# An antibody against a MerR-type helix-turn-helix protein

An aspartate on a loop of the target lies in a crowd of antibody charges, with a lysine and an arginine attracting it and another aspartate close by. The target is an HTH merR-type domain-containing protein from Verrucomicrobiaceae, possibly just one domain of it, and the binder is an antibody Fv. All complexes here are modeled and all binding outcomes predicted, with nothing measured.

Target sequence: MNSELPLYEPDTEATYQLDIVARLTGISSQTILRYQEQGLIRGTDLDDEAVHTLRRIEHLRQTCEANISGLKLILDLMNQVERLKSELRSQH

Starting antibody: VH: QVQLQQSGAELARPGASVKLSCKASGYTFTNYIVQWLKQRPGQGLEWIGAIDPGKGKTKFTQKFKDKATLTADKSSTTAYMQLSSLASEDSAVYYCARENRLALLFDYWGQGTTLTVSS VL: QAVVTQESALTTSPGETVTLTCRSSTGAGINPRNANWVQEKPDHLFTGLIGGTINRAPGVPARFSGSLIGDKAALIITGAQTEDEAIYFCALLFKSTWVFGGGTKLTVL

Backbone model:
């Protein structure tokens, strides 16, 4: 059934309802909430970055046996690599 | 070990202002909303408003939009509510609570701050 | 302004299932799927139970569950215990603001 849940507040970019993201990613709502509590996803809302991170977590779970601490480290390193790549591109 | 520690009791005169604080610890402050609520003696809870500490965005009920001001300090992980033009009906216990916006859940609550407005 | 209506009081016995309900007085404009349930025990001890109508807070016993019944949000306590005696508040989301009900006093005898 198509559900129209009102967003808590309007924002400047698209945000997603938890149950919709759970269906789209195949990650249970309970697991998504656990990832937020553990700091694997950031922000008060599920924006595009959070959904991207959730998909990356699912991929990493399929390709390696990292526990939560390992996932945090891998995600932090990936973010650092992206920041450094962006800095290098802006220098050229 | 999420904790919301509220400031101590306040006594104020009509017409004054007061600033209540809510110190958050044990979690990433900018990942959760801070809600503010009012409870007068013998009455239920009344939602005042909320602040997103990361974005600085606030929301209020119509009743409180000219009464309350919400701010948050990311460096001290503390949320503040200032109440202005105090009157006897502002005497109440005020709570802060953490909201998980993904779950629409007020999961952790402060202990409350009692405000007494008397002449 | 919308009013959120709850039963004023309910009585149950240990082991029984009890259902608390929460609805908008208008019957429209408030989506009960955005219901929040909060427990108040003596000395103003507040504990969040349910958010998003169905999402149980961490550490809340499995006997607490949330659901929808028609146009009402429901808090269901399956196998009530004496420590469940408390006041239960519901909040519904209305136009990006929360509206609290008057609370239901649950007595467990």
């Amino acid at each position: 059934m198509n559900s129209e849940l009102p967003l808590y507040e309007p924002d400047t970019e698209a945000t997603y309802q938890l149950d919709i993201v759970a269906r789209l990613t195949g990650i249970s709502s309970q697991t998504i909430l656990r990832y937020q509590e553990q700091g694997l996803i950031r922000g008060t809302d599920l924006d595009d970055e959070a959904v991207h991170t959730l998909r990356r977590i699912e991929h990493l779970r399929q390709t390696c046996e990292a526990n939560i601490s390992g996932l945090k480290l891998i995600l932090d390193l990936m973010n650092q690599v992206e920041r450094l790549k962006s800095e290098l591109r802006s220098q050229h | 070990q999420v904790q919301l520690q509220q400031s101590g009791a306040e006594l104020a005169r009509p017409g004054a202002s007061v600033k209540l604080s809510c110190k958050a610890s044990g979690y990433t402050f900018t990942n959760y909303i801070v809600q503010w609520l009012k409870q007068r003696p013998g009455q239920g809870l009344e939602w005042i408003g909320a602040i997103d500490p990361g974005k600085g965005k606030t929301k209020f009920t119509q009743k409180f939009k000219d009464k309350a001001t919400l701010t948050a300090d990311k460096s001290s992980t503390t949320a503040y509510m200032q109440l202005s033009s105090l009157a006897s009906e502002d005497s109440a216990v005020y709570y802060c609570a953490r909201e998980n916006r993904l779950a629409l859940l007020f999961d952790y609550w402060g202990q409350g701050t009692t405000l007494t407005v008397s002449s | 302004q919308a009013v959120v209506t709850q039963e004023s009081a309910l009585t149950t016995s240990p082991g029984e299932t009890v259902t608390l309900t929460c609805r908008s007085s208008t019957g429209a404009g408030i989506n009960p799927r955005n219901a929040n349930w909060v427990q108040e025990k003596p000395d103003h001890l507040f504990t969040g139970l349910i958010g998003g109508t169905i999402n149980r807070a961490p550490g809340v016993p499995a006997r607490f569950s949330g659901s929808l019944i028609g146009d009402k949000a429901a808090l269901i306590i399956t196998g009530a215990q004496t420590e469940d005696e408390a006041i239960y508040f519901c909040a519904l989301l209305f136009k990006s603001t929360w509206v609290f009900g008057g609370g239901t006093k649950l007595t467990v005898l």

Numbering is sequential along each chain, and antibody residues are marked heavy or light. The aspartate is target D45, which shares its loop with R42, G43 and T44, next to a helix carrying L33, Q36 and E37. Each mutant is made from, and compared with, the best design so far, called the template.

## The CDR3 loops and CDR-H1

Q: Is heavy L102H + light L93F predicted to bind more strongly or more weakly than the template?

A: Far more weakly. Heavy L102 nestles among target L33, Q36, D45 and L46, while light L93 rests on target Y8. The mutant has no reliable docked structure. A polar ring may suit the partly greasy site at heavy 102 poorly, but either replacement could be responsible.

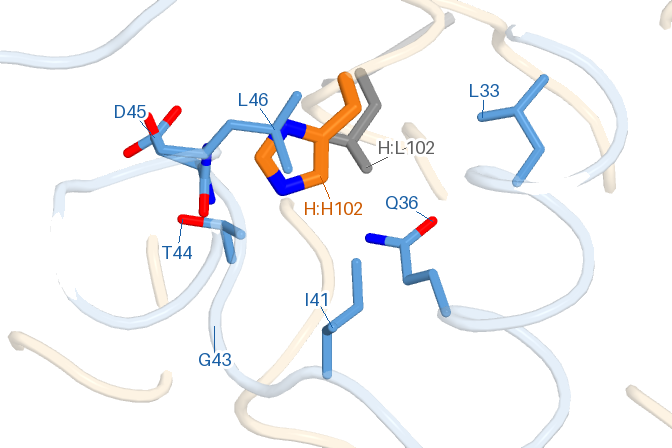
Heavy L102H is overlaid on the template's pose near target L33, Q36, D45 and L46, with the old side chain gray, the new one orange and target residues blue. Here and below, any dashes link polar atoms that lie close in one sampled model; the text follows the consensus of the predictions, so the two can differ.

Q: Does light S96R reduce predicted binding?

A: No, it holds about level. The serine only grazes target Y8, E9 and P10, whereas arginine forms a salt bridge with E9. Water may compete for this ion pair, leaving little net gain. The template keeps serine.

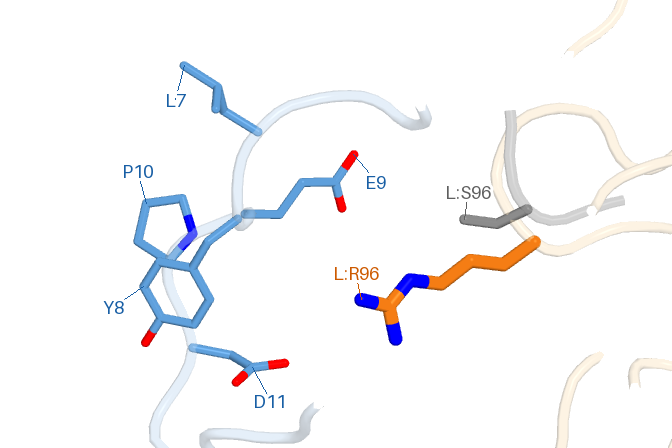
Light S96R is shown beside target Y8, E9 and P10.

Q: Can you assess whether heavy N31D + heavy R101G makes a better or a worse binder?

A: A much worse one, by prediction. Heavy N31 lies against target R42 and G43 and hydrogen-bonds to the G43 backbone. Heavy R101 leans on target Y8 and T44 and pairs with D45. The mutant cannot be placed with confidence. Glycine gives up the arginine's charge and reach and may loosen the loop, though this pair cannot establish the cause.

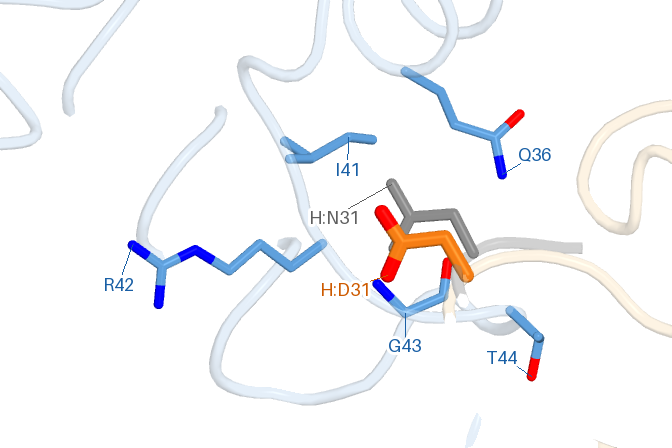
Heavy N31D is overlaid on the template's pose near target R42 and G43.

Q: Is heavy N31W + heavy Y32N + heavy N100E a stronger or weaker binder in the model?

A: Far weaker, with no dependable pose. Besides the loop contacts of heavy N31, the template has heavy Y32 lying on target Q36 and hydrogen-bonding to E37, and heavy N100 hydrogen-bonding to Q36. Crowding by tryptophan, loss of the tyrosine ring and a new acid near target E37 are all plausible costs.

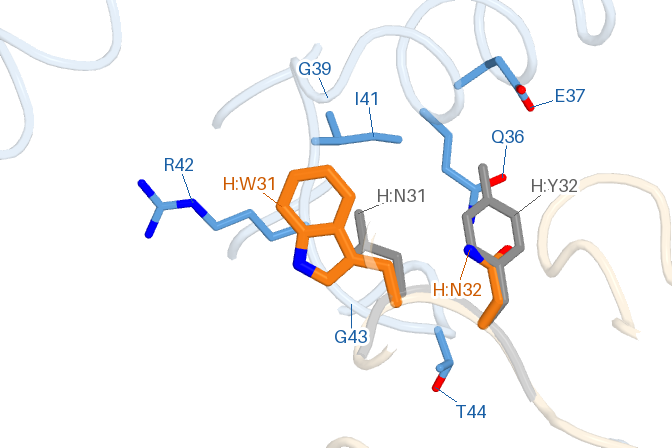
Heavy N31W + heavy Y32N is overlaid on the template's pose near target Q36, E37, R42 and G43.

## The rim and the heavy-chain loops

Q: Does heavy L104I + light I54N reduce predicted binding?

A: No, it increases it. Neither position touches the target steadily, before or after, so direct contacts do not explain the gain. The pose shifts and heavy R101 leaves target T44, which hints at an indirect effect on loop shape. Both replacements enter the template.

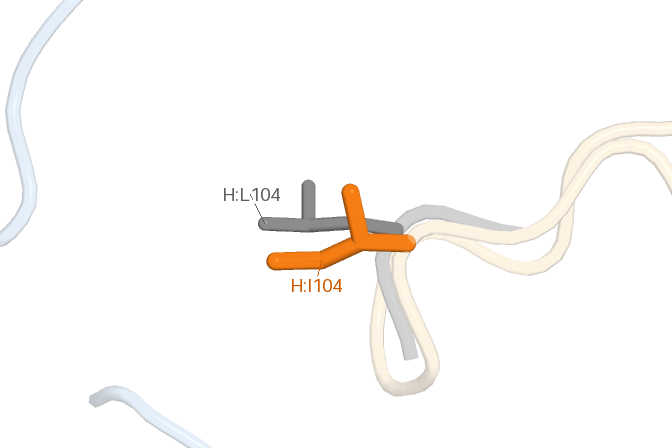
Heavy L104I is shown, with no target residue near enough to draw.

Q: Would heavy N31F + heavy N100H + light R33S make a better or a worse binder?

A: The prediction is much worse. In this template, heavy N31 hydrogen-bonds to the backbone of target I41 and G43, heavy N100 bonds to Q36, and light R33 has no lasting contact. No convincing complex emerges for the mutant. Phenylalanine cannot supply the side-chain hydrogen bonds of asparagine, but its share of the loss is unknown.

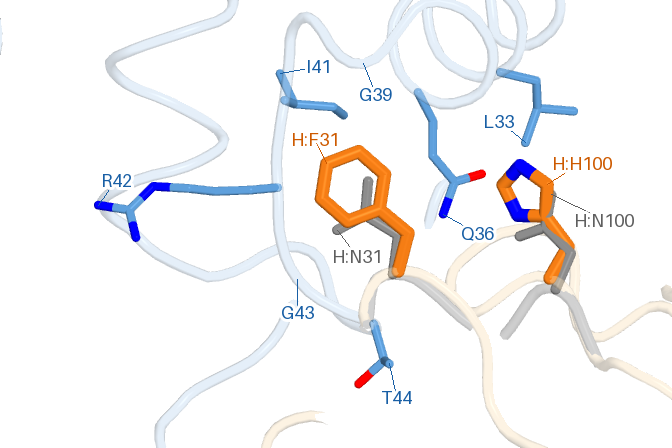
Heavy N31F + heavy N100H is overlaid on the template's pose near target Q36, I41 and G43.

Q: Is heavy N31T + heavy K55H + heavy K57N expected to be stronger or weaker?

A: Far weaker. Heavy T31 touches target Q36 but lacks the asparagine's bonds to the loop backbone. Heavy K55 and K57 lose their salt bridges to target D45 and D11, with heavy H55 finding no steady partner and heavy N57 resting on target L5. The pose moves, and heavy D52 loses its hydrogen bond to target T44. These polar losses probably add up.

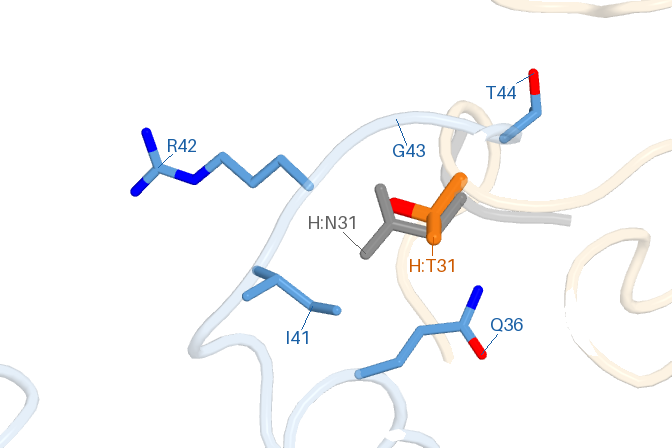
Heavy N31T is shown beside target Q36, I41, R42 and G43.

Q: Does heavy I33Q + heavy D52L + heavy K59F reduce predicted binding?

A: Yes, sharply, and the pose becomes uncertain. Heavy I33 and D52 both press on target T44, the aspartate also hydrogen-bonding to it, while heavy K59 has no regular contact. Threonine offers both a methyl and a hydroxyl, and swapping the polarity of its partners may mismatch both.

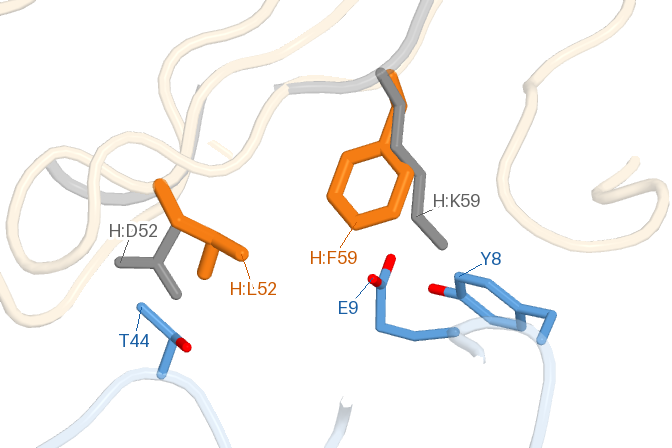
Heavy K59F + heavy D52L is overlaid on the template's pose near target Y8, E9 and T44.

## The tip of CDR-H3

Q: Can you judge whether heavy L102Y + light R33L gives a better or a worse binder?

A: Far worse in the model, which finds no trustworthy pose. Light R33 has no steady contact to lose, so suspicion falls on heavy 102. As with histidine, a rigid ring may not fit where leucine sits among target L33, Q36, D45 and L46, although neither ring is tested alone.

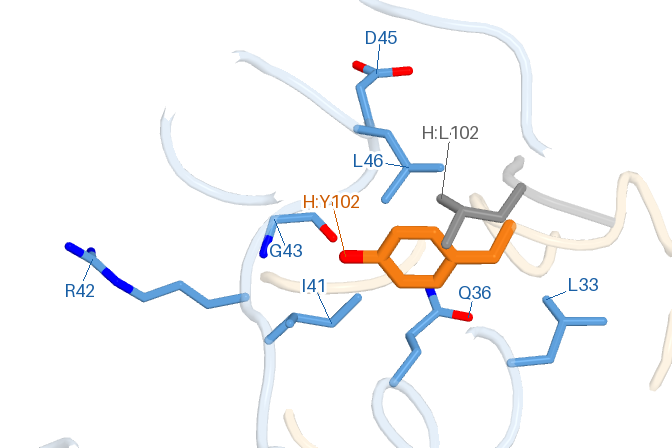
Heavy L102Y is overlaid on the template's pose near target L33, Q36, D45 and L46.

Q: Is heavy N100H alone predicted to be stronger or weaker?

A: Much weaker, with no settled pose. Asparagine hydrogen-bonds to target Q36. Histidine can also form hydrogen bonds, so its size or geometry is the likelier problem. This replacement could by itself account for the loss in the earlier triple mutant containing it.

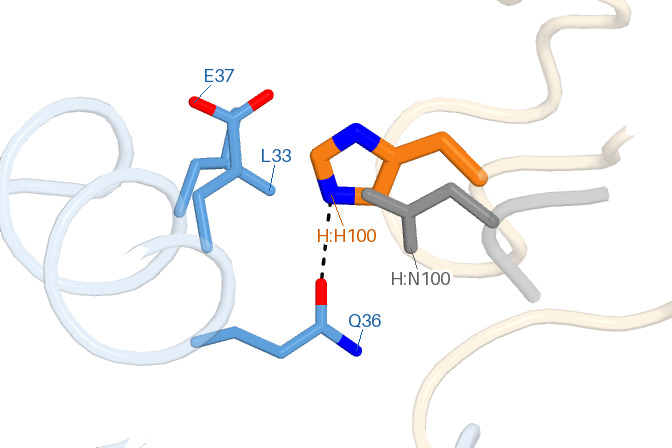
Heavy N100H is overlaid on the template's pose near target L33, Q36 and E37.

Q: Does heavy R101F reduce predicted binding?

A: Yes, severely, and the mutant does not dock reliably. Arginine lies against target Y8 and forms a salt bridge with D45. Phenylalanine could in principle stack on a tyrosine but cannot pair with an acid. Together with the glycine mutant, this suggests a need for a long, positive side chain.

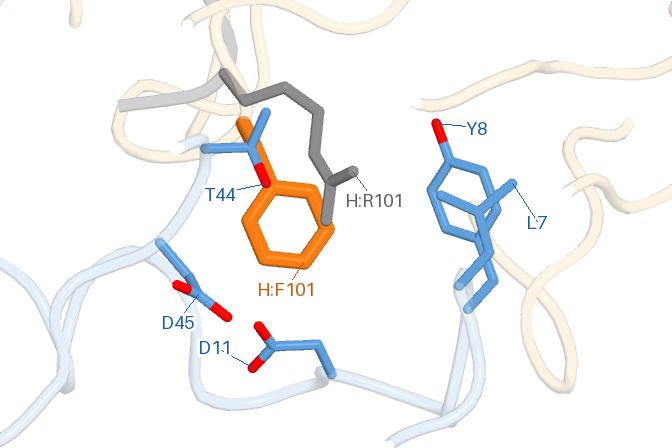
Heavy R101F is overlaid on the template's pose near target Y8, T44 and D45.

## Around the target loop

Q: Would heavy N31D alone make a better or a worse binder?

A: A better one, by prediction. Aspartate keeps the hydrogen bond to the target G43 backbone, drops the one to I41 and adds a salt bridge with R42. Light N55 now meets target L33, while heavy Y32 and R98 let go of target E37 and heavy L102 leaves Q36. The new charge pair plausibly outweighs those losses. The result also points to heavy R101G as the earlier pair's problem, though the template differed. Heavy D31 is carried forward.

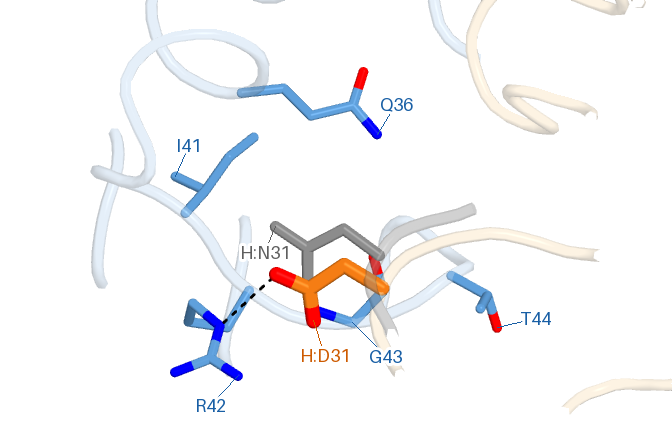
Heavy N31D is shown beside target I41, R42 and G43.

Q: Is heavy D31N + heavy D52E a stronger or weaker binder in the model?

A: Far weaker. Heavy N31 keeps the bond to target G43 but gives up the salt bridge with R42. Heavy E52 merely brushes target T44, where aspartate hydrogen-bonds. As the pose shifts, heavy K55 parts from target D45 and heavy E99 from target Y8. Glutamate may be too long, but the mutant also undoes the previous gain.

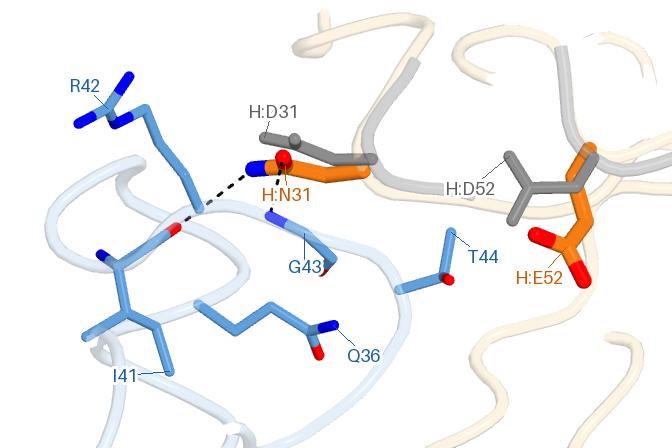
Heavy D31N + heavy D52E is shown beside target R42, G43 and T44.

Q: Does heavy T28F + heavy D31T + light L93Y reduce predicted binding?

A: Yes, greatly, leaving no credible pose. In the template, heavy T28 skims target R42, heavy D31 engages R42 and G43, and light L93 rests on target Y8. Threonine removes the charge at heavy 31, and either new ring could crowd the interface. These effects cannot be separated.

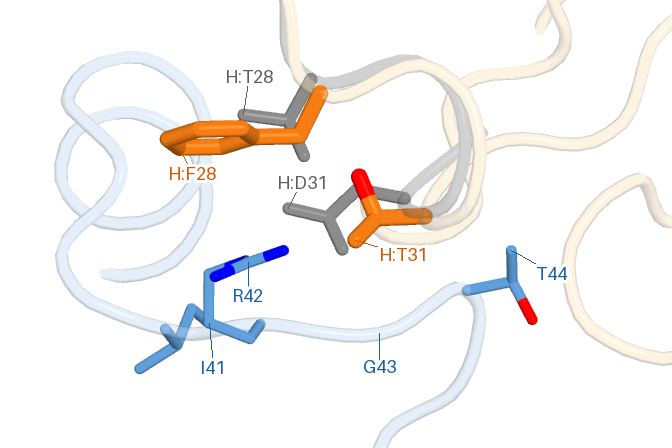
Heavy D31T + heavy T28F is overlaid on the template's pose near target R42 and G43.

Q: Can you assess whether heavy D52L + heavy E99D + light R33I makes a better or a worse binder?

A: A far worse one is predicted, with its placement unresolved. Heavy D52 hydrogen-bonds to target T44 and heavy E99 to target Y8, while light R33 has no stable partner. Leucine cannot make the first bond, and the shorter aspartate may fall short of the second.

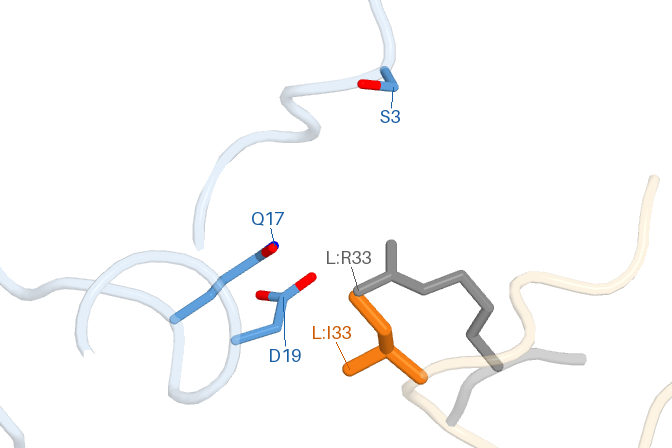
Light R33I is overlaid on the template's pose near target S3, Q17 and D19.

Q: Is heavy T28I + heavy D31N + light N55Y expected to be stronger or weaker?

A: Stronger. The pose shifts, and heavy 28 moves from grazing target R42 to grazing Q36 through G39. Heavy N31 has no salt bridge with R42 but hydrogen-bonds to the backbone of target Q36, I41 and G43. Light Y55 sits on target L33 as the asparagine did, presumably offering more nonpolar surface. Heavy L102 regains target Q36, and heavy K55 loses D45. No one replacement can take the credit, and all three enter the template.

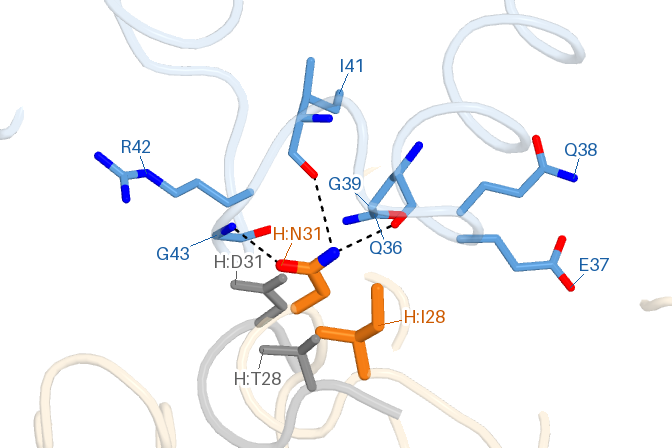
Heavy D31N + heavy T28I is shown beside target residues Q36 through G39 and I41 through G43.

Q: Does heavy D52V + heavy A103Y reduce predicted binding?

A: Yes, by a wide margin. Valine hardly reaches target T44 and loses the aspartate's hydrogen bond. Heavy Y103 contacts target L33, as alanine does, but the pose moves and light W98 comes onto target Y8. The lost bond or the added bulk may be responsible, and removing the like charge near target D45 does not compensate.

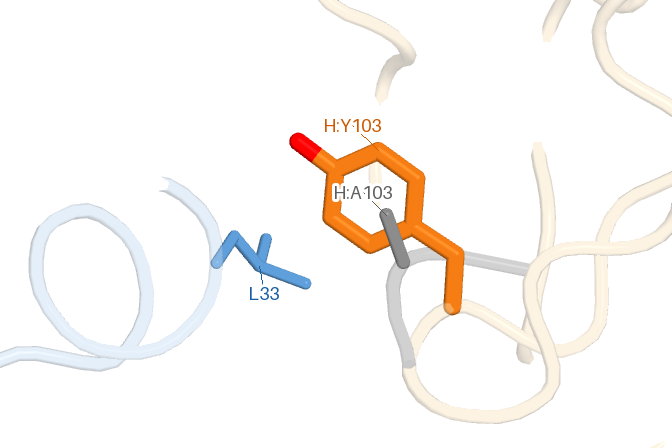
Heavy A103Y is shown beside target L33.

## The interface as a whole

The best design differs from the start by heavy T28I + heavy L104I + light I54N + light N55Y, with heavy 31 back to asparagine. It is predicted to bind far better than the start, through a confidently modeled interface.

Final antibody: VH: QVQLQQSGAELARPGASVKLSCKASGYIFTNYIVQWLKQRPGQGLEWIGAIDPGKGKTKFTQKFKDKATLTADKSSTTAYMQLSSLASEDSAVYYCARENRLAILFDYWGQGTTLTVSS VL: QAVVTQESALTTSPGETVTLTCRSSTGAGINPRNANWVQEKPDHLFTGLIGGTNYRAPGVPARFSGSLIGDKAALIITGAQTEDEAIYFCALLFKSTWVFGGGTKLTVL

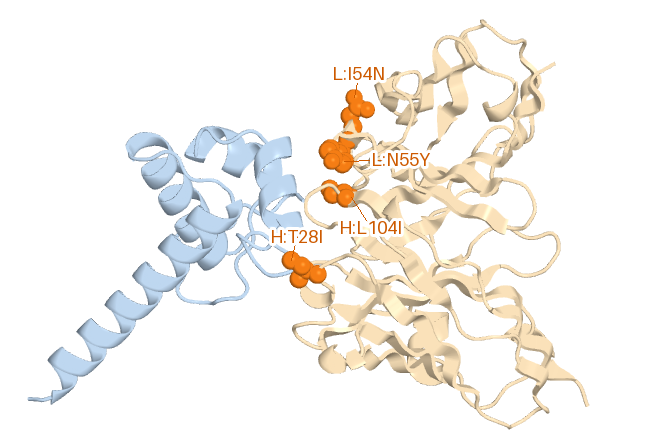
The final complex is shown with the target pale blue, the binder pale orange and side chains that differ from the start as orange spheres.

The predictions favor compact polar side chains facing target Q36 and the adjoining loop. Heavy N100 serves Q36, and heavy 31 does best as asparagine bonding to backbone or aspartate pairing with R42. Target T44 appears to want heavy D52 for hydrogen bonding and heavy I33 for packing, while D45 is best met by heavy R101. The salt bridges to target E37 and from heavy K55 appear dispensable.

Nonpolar contact centers on target L33, covered by heavy L102, heavy A103 and light Y55, with heavy Y32 lying on nearby Q36. The clearest replacements to avoid are heavy N100H and heavy R101F, each predicted to be very damaging alone. Rings at heavy 31, 102 or 103 and departures from heavy D52 also look unfavorable, though that evidence comes only from combined replacements.